# Recognizing an Exposed β-Sheet Surface on a Nucleotidyltransferase

The site on this nucleotidyltransferase is a patch of strands and loops where aliphatic side chains lie among charged residues and exposed backbone groups. A partner must cover the nonpolar surface while compensating the polar groups for any water it displaces. The candidate here is a helical minibinder of 85 residues. All structures and binding effects below are computed predictions, not experimental findings.

Target sequence: MTITPEAPTLNAPVDVRFTKAGTPLAVRYDGRIWAVTEEPVHWFTRDSWWETRRSVPVGVGNVVDIEHWRVQVRLGGSESQLRTFELRREPLAEQWVLEAITDS

Starting binder sequence: DKIEEAAKEFVRLFAKNGGKPDSELKRKLAKYFVNAKNYYKLQKLIYEFLAEESEDLLDSFDEWFWDNHDEIEELVEKLKKEENQ

Folding the sequences together gives this model.
Amino acid sequence: MTITPEAPTLNAPVDVRFTKAGTPLAVRYDGRIWAVTEEPVHWFTRDSWWETRRSVPVGVGNVVDIEHWRVQVRLGGSESQLRTFELRREPLAEQWVLEAITDS
Amino acid sequence: DKIEEAAKEFVRLFAKNGGKPDSELKRKLAKYFVNAKNYYKLQKLIYEFLAEESEDLLDSFDEWFWDNHDEIEELVEKLKKEENQ
């Protein structure tokens, strides 16, 4: 067994509110709401798990992309509480996960 | 700065309503977002001015905006269409 879990990543479940254009506006994390303050960065990566599930139906390529956002967020009005959240959503999942927090 | 003035006015009205905005204030916020043309800057300023007023008002706005965000976004889209007419 060579699969290593991604410690020490945070990987906390979060809720995200989006604009109608599909960009993050706010994140609920740890009972608090963090407001997005700048244009987020968006990208996709391929999840290698699909290589072990080759019997999955037509359209597998579209459902194996991991969706990522990097957002700058603020708690309250203080600039001392600016953070960068790295958000991730696994293929087919509806749940967003906070993968990592860094200082802005 | 028009965005800054809009944020200050919204916070004044939000505080005047005791942190319990009605549908008219909701529509006014949507109008401010349309006029600002920068959602993130306006949102940032509203949070900054709410924090200056009180933590209780800021907490009230957090929950209210979270709960009403879909409706506000719908109003934003409708108002954008009206201004492009």

Every substitution is made in the binder, and each variant is built on, and compared with, the best design so far.

## 1. Glu77→Lys

The predicted outcome of Glu77→Lys is a loss of affinity. Glu77, on binder helix 4, rests against target Lys20, whereas the variant has no reliably modelled binding mode. Repulsion between the neighboring lysines is a reasonable explanation. The starting design is retained.

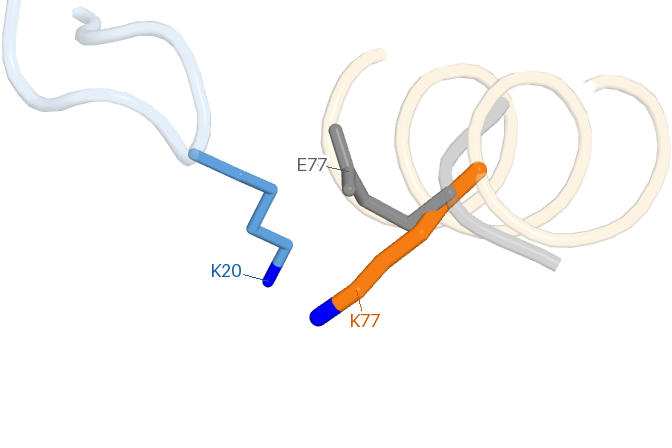
Glu77→Lys beside target Lys20, with the old side chain in gray, the new in orange and the target in blue. The close-ups each come from a single predicted structure, whose polar contacts are dashed; some don't hold up in repeat predictions, and the text doesn't count them.

## 2. Trp66→Tyr

With Trp66→Tyr, the binder is expected to bind far less avidly. The tryptophan, on helix 4, covers target Asp15, Val16, Arg17, Ala26, Val27, Arg28 and Ile33, and its backbone hydrogen-bonds to Arg17. The variant cannot be placed with confidence, suggesting that a phenol is too small to replace the broad indole. Trp66 stays.

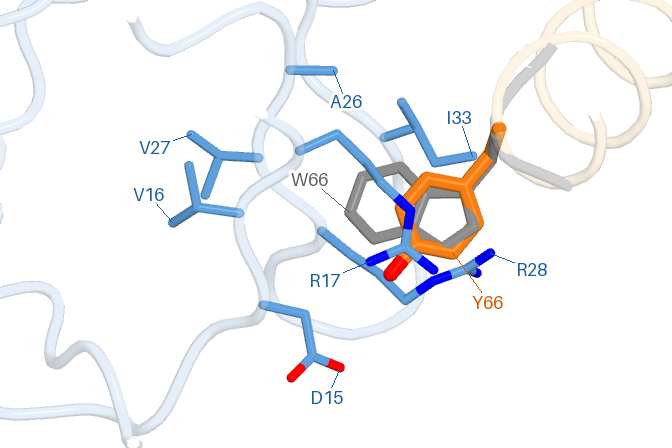
Trp66→Tyr, overlaid on the earlier design's pose, near target Asp15, Arg17, Arg28 and Ile33.

## 3. Tyr47→His

Tyr47→His is predicted to favor complex formation strongly. Both rings reach from helix 3 to target Ala35. Elsewhere, binder Lys44 trades contact with target Arg74 for a salt bridge to target Glu38, and binder Glu63 gains contact with target Ile33. The smaller ring may let the helices settle better, although its own contacts do not explain so large a gain. His47 is carried forward.

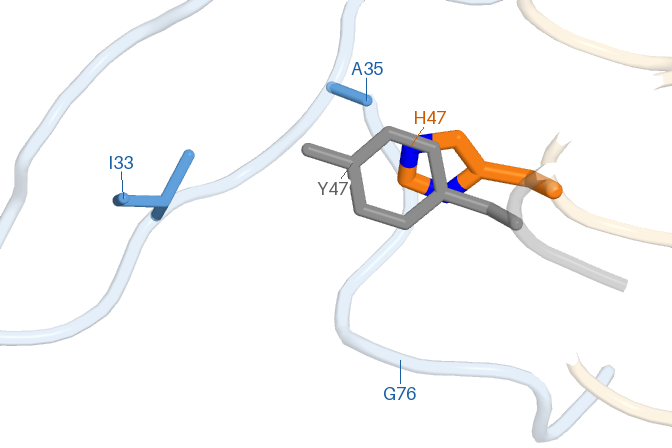
Tyr47→His with target Ile33, Ala35 and Gly76.

## 4. Tyr40→His, Ala51→Leu, Glu63→Thr and Glu77→Asp

After these substitutions, the modelled interface is plausibly less stable. His40 preserves the tyrosine's hydrogen bond to the target Pro24 backbone but loses the one to target Thr23. Thr63 gives up the salt bridge to target Arg28, and binder Glu48 loses its bridge to target Arg74. Leu51 finds no lasting partner where alanine grazed target Gly77, while Asp77 still meets target Lys20. The lost polar interactions may account for the decline, but no single substitution can be blamed. None is kept.

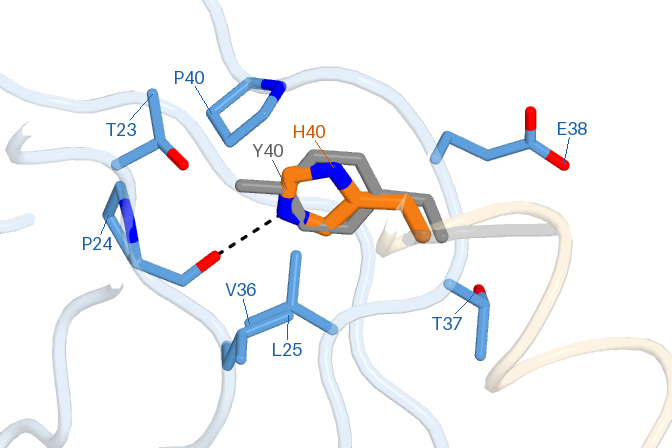
Tyr40→His among target Thr23, Pro24, Leu25, Val36 and Glu38.

## 5. Glu73→Met

For Glu73→Met, the prediction is a gain of affinity. On helix 4, Glu73 touches target Thr19 and Lys20 and hydrogen-bonds to the Lys20 backbone. Methionine forfeits that bond, but keeps both neighbors and also reaches target Leu25. Added nonpolar contact and a lower cost of shedding water may outweigh the loss of both the hydrogen bond and the bridge from binder Lys44 to target Glu38. Met73 joins His47 in the best design so far.

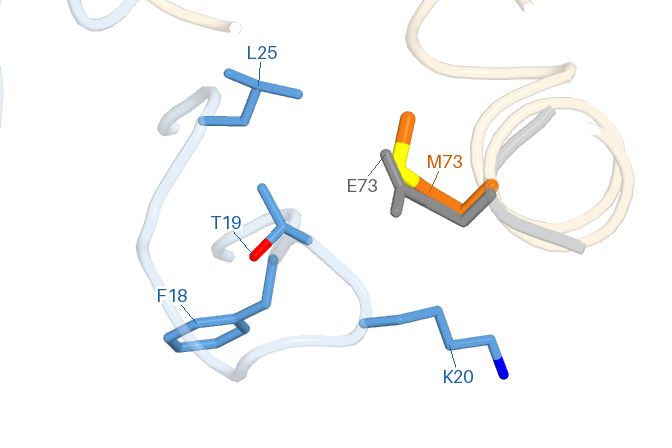
Glu73→Met with target Phe18, Thr19, Lys20 and Leu25.

## 6. Leu58→Asp, His69→Lys, Glu74→Asp and Glu77→Phe

This variant is expected to bind far less avidly than the best design so far. Before these helix 4 changes, Leu58 touches target Gly76, His69 hydrogen-bonds to the target Phe18 backbone, and Glu74 and Glu77 meet target Lys20, the former through a salt bridge. Afterward, no dependable arrangement emerges. A lysine near target Arg17 or a carboxylate in place of leucine could be costly, but the effects cannot be separated. The set is discarded.

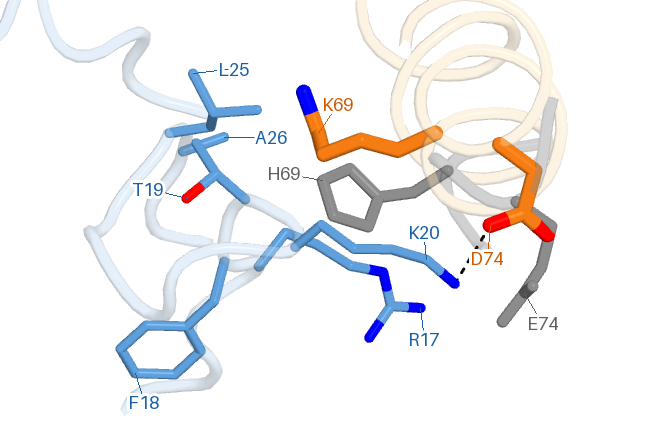
His69→Lys and Glu74→Asp near target Arg17, Phe18, Lys20 and Leu25.

## 7. Tyr40→Ala, Gln43→Arg, His47→Phe and Glu63→Met

Together, these substitutions are predicted to disfavor complex formation strongly. They remove Tyr40's ring and hydroxyl, the Gln43 amide that bonds to the backbone of target Leu25 and Val36, and the Glu63 charge that pairs with target Arg28. The ring against target Ala35 also loses its polarity. The variant's placement is too uncertain to show which change matters most, and none is adopted.

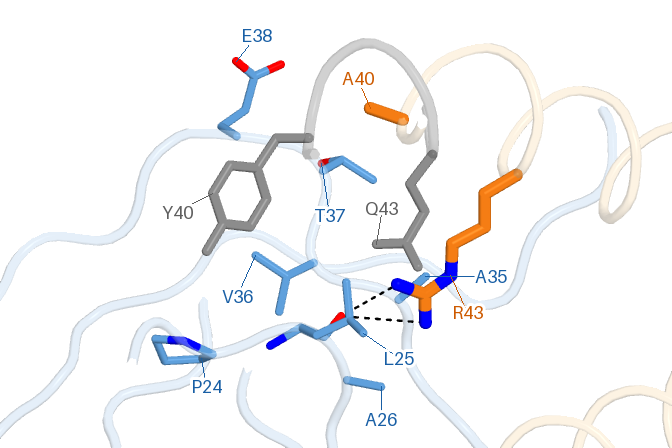
Tyr40→Ala and Gln43→Arg near target Pro24, Leu25, Ala35 and Val36.

## 8. Asp62→Glu

After Asp62→Glu, the computed interface is plausibly as stable as before. Either acid lies against target Ile33 from helix 4, so the extra methylene changes the local chemistry little. Binder Lys44 regains its salt bridge to target Glu38 without evident benefit. Asp62 remains.

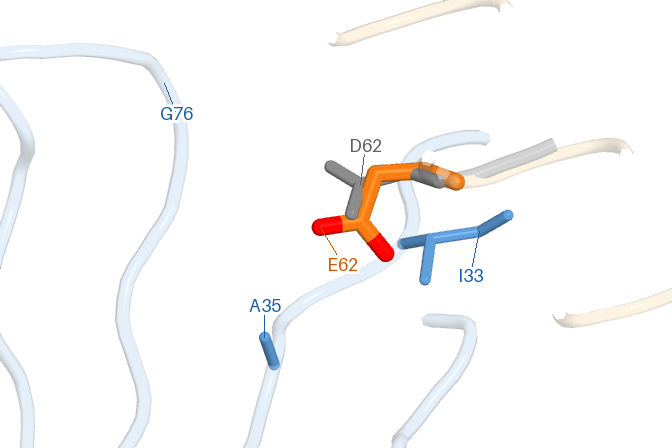
Asp62→Glu with target Ile33, Ala35 and Gly76.

## 9. Gln43→Leu, Asp62→Met, His69→Ser and Glu74→Asp

The predicted result of this combination is a gain of affinity. Met62 extends the aspartate's contact with target Ile33 to Ala35, matching a nonpolar side chain to a nonpolar patch. Leu43 only brushes target Leu25 and Val36, where glutamine made backbone hydrogen bonds. Ser69 keeps target Arg17 but releases Phe18 and Leu25, and Asp74 preserves the salt bridge to target Lys20.

Among the shifts elsewhere, binder His47 reaches target Arg74 and binder Lys44 pairs with target Glu38. Burying fewer polar groups may repay the lost hydrogen bonds, although the credit belongs to the whole set. All four substitutions are carried forward.

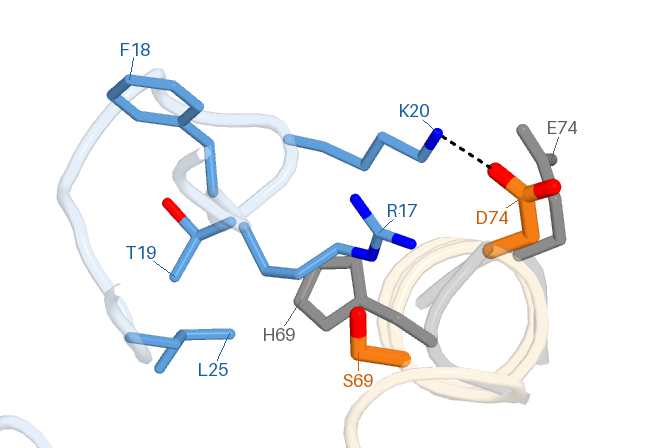
His69→Ser and Glu74→Asp near target Arg17, Phe18, Lys20 and Leu25.

## 10. Glu77→Trp

The binder with Glu77→Trp is expected to bind about as avidly as the best design so far. The indole leans on target Lys20, as glutamate does, while binder Met73 loses contact with that lysine. The larger side chain finds no additional partner, and Glu77 is kept.

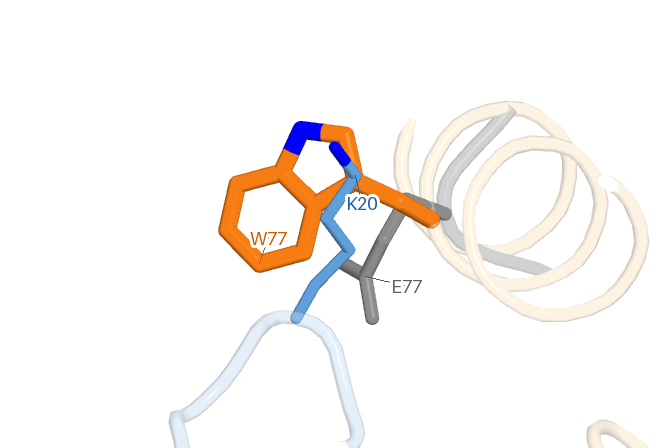
Glu77→Trp beside target Lys20.

## 11. Asp74→Gln

In the prediction, Asp74→Gln likely leaves complex formation unaffected. Glutamine stays against target Lys20 but cannot form the salt bridge, and binder His47 loses contact with target Gly76. The ion pair seems to contribute little, perhaps because water solvates the separate charges about equally well. Asp74 stays.

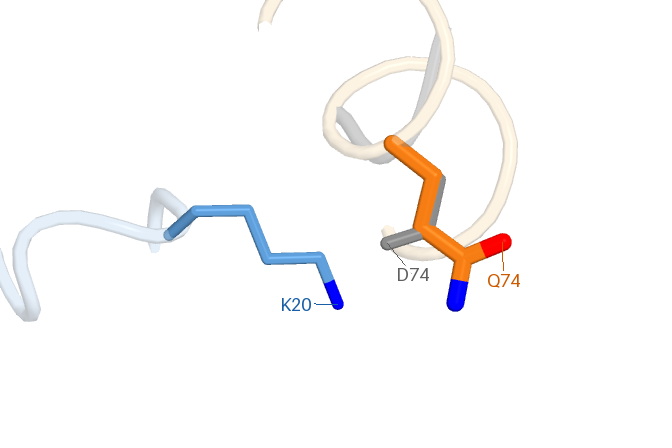
Asp74→Gln beside target Lys20.

## 12. Phe65→Lys

With Phe65→Lys, the modelled interface is plausibly less stable. Phenylalanine presses on target Leu25 from helix 4, whereas lysine only skims target Leu25 and Ala26. Binder Tyr40 also loses its packing against target Pro24 and Leu25, though it gains Thr37. A flexible, charged chain probably covers this leucine less well than an aromatic ring does. Phe65 is retained.

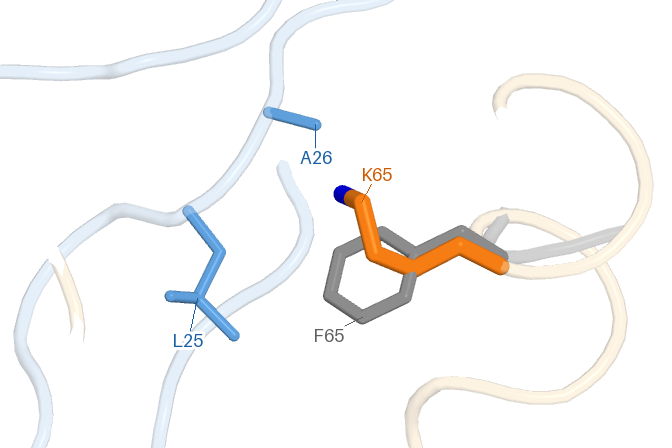
Phe65→Lys with target Leu25 and Ala26.

## 13. Glu55→Asn

For Glu55→Asn, essentially no change in affinity is predicted. Neither side chain makes a persistent contact with the target from this helix 4 position. Binder Ser69 loses touch with target Arg17 at no apparent cost. The substitution is not adopted.

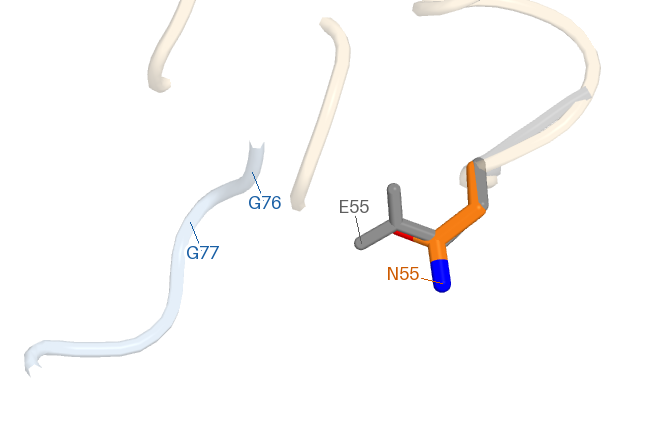
Glu55→Asn with target Gly76 and Gly77.

## 14. Glu77→Gln

The Glu77→Gln variant is expected to bind about as avidly as its parent. The amide rests on target Lys20 just as the acid does. Taken with the tryptophan and lysine variants, this suggests that position 77 needs no negative charge but tolerates a positive one poorly. Glu77 remains.

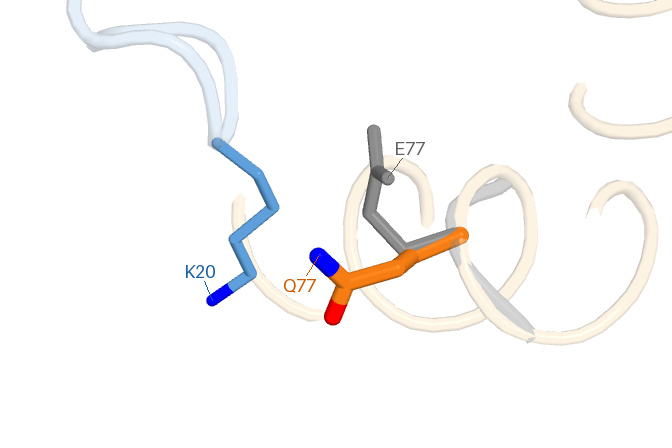
Glu77→Gln beside target Lys20.

## 15. Tyr39→His, Met62→His, Phe65→Tyr and Trp66→Tyr

These substitutions are computed to disfavor complex formation strongly. Tyr66 retains target Arg17, Arg28 and Ile33 but loses the indole's contacts with target Asp15, Val16, Ala26 and Val27. His39 has only a glancing contact with target Thr19, where tyrosine packed, while Tyr65 still covers target Leu25. His62 keeps methionine's neighbors, adding target Leu75 and a hydrogen bond to the target Ile33 backbone.

Trp66→Tyr is the leading suspect, since it causes a large predicted loss alone in variant 2, but the others may contribute. None is kept.

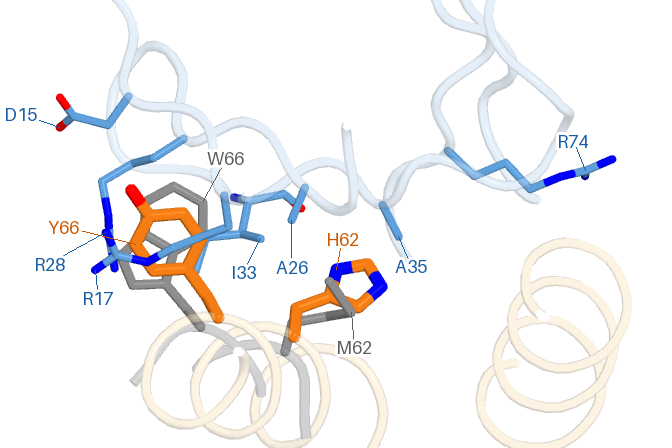
Trp66→Tyr and Met62→His near target Asp15, Arg17, Arg28, Ile33 and Ala35.

## 16. Tyr40→Arg

After Tyr40→Arg, the predicted interface is plausibly less stable. From helix 3, arginine maintains the hydrogen bonds to target Thr23 and the Pro24 backbone, and adds one to the Val36 backbone. It gains contact with target Thr37 but no longer packs against target Pro24, Leu25, Val36 or Glu39. The ring's close fit appears to be worth more than the added hydrogen bond. Tyr40 stays.

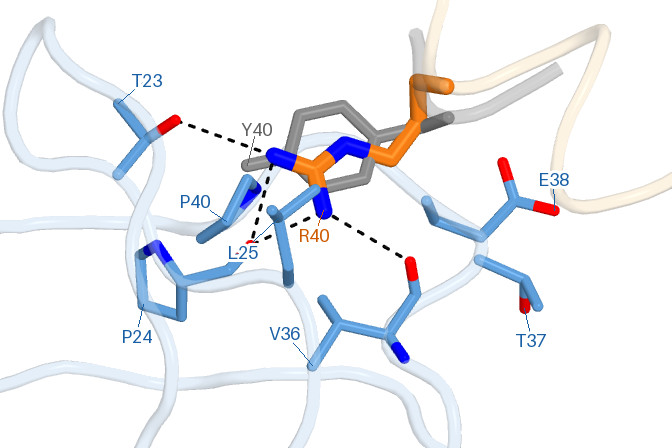
Tyr40→Arg among target Thr23, Pro24, Leu25, Val36 and Glu38.

## 17. Lys44→Phe

Lys44→Phe is predicted to leave complex formation largely unaffected. Both residues touch target Thr37 from helix 3. Phenylalanine exchanges the salt bridge to target Glu38 for contact with target Arg74, which loses its own bridge to binder Glu48. New packing may roughly offset the lost ion pairs. Lys44 is retained.

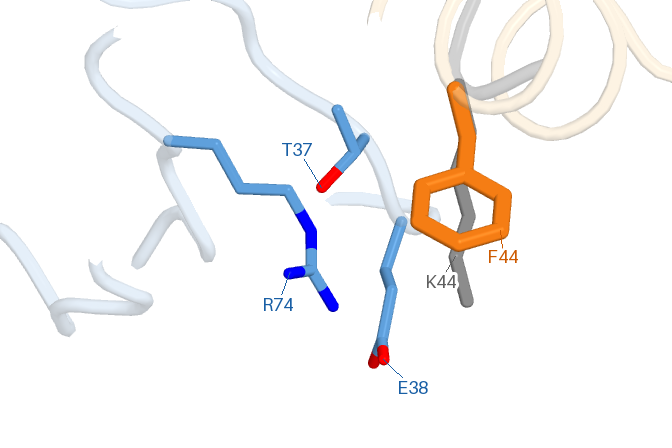
Lys44→Phe with target Thr37, Glu38 and Arg74.

## What the target asks of a binder

The best design overall is variant 9, which is predicted to bind far better than the start and has a confidently modelled interface. It carries Gln43→Leu, Tyr47→His, Asp62→Met, His69→Ser, Glu73→Met and Glu74→Asp.

Final binder sequence: DKIEEAAKEFVRLFAKNGGKPDSELKRKLAKYFVNAKNYYKLLKLIHEFLAEESEDLLDSFMEWFWDNSDEIMDLVEKLKKEENQ

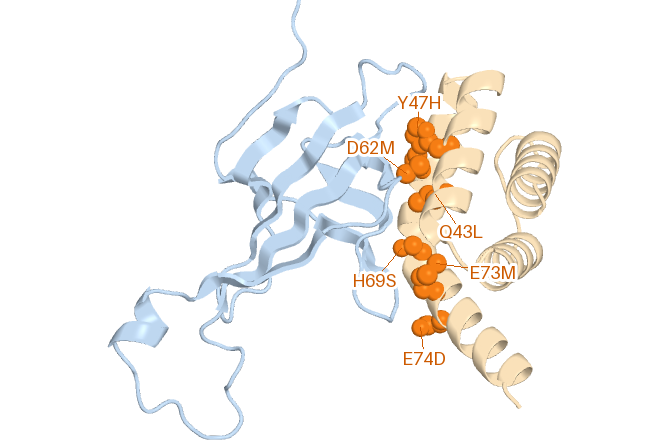
The final complex, with the target in pale blue, the binder in pale orange and side chains that differ from the start as orange spheres.

The predictions favor an interface carried by aromatic residues on binder helices 3 and 4. Trp66 spans the target strands bearing Arg17 and Arg28, Phe65 covers target Leu25, and Tyr40 combines ring packing with hydrogen bonds to the target loop at Thr23 and Pro24. At binder position 47, histidine is much preferred to tyrosine, and in the final model it lies on target Ala35 and hydrogen-bonds to the target Leu75 backbone. Methionine is favored over glutamate at binder position 73, while Leu43, Met62, Ser69 and Asp74 are supported only as a group.

Charge pairing appears less decisive. Binder positions 44, 74 and 77 each accept a neutral residue with little predicted change, although the bridge from binder Glu63 to target Arg28 is never tested alone. The predictions argue against shrinking Trp66, replacing the rings at binder positions 40 or 65 with cationic chains, and placing a positive charge beside target Lys20.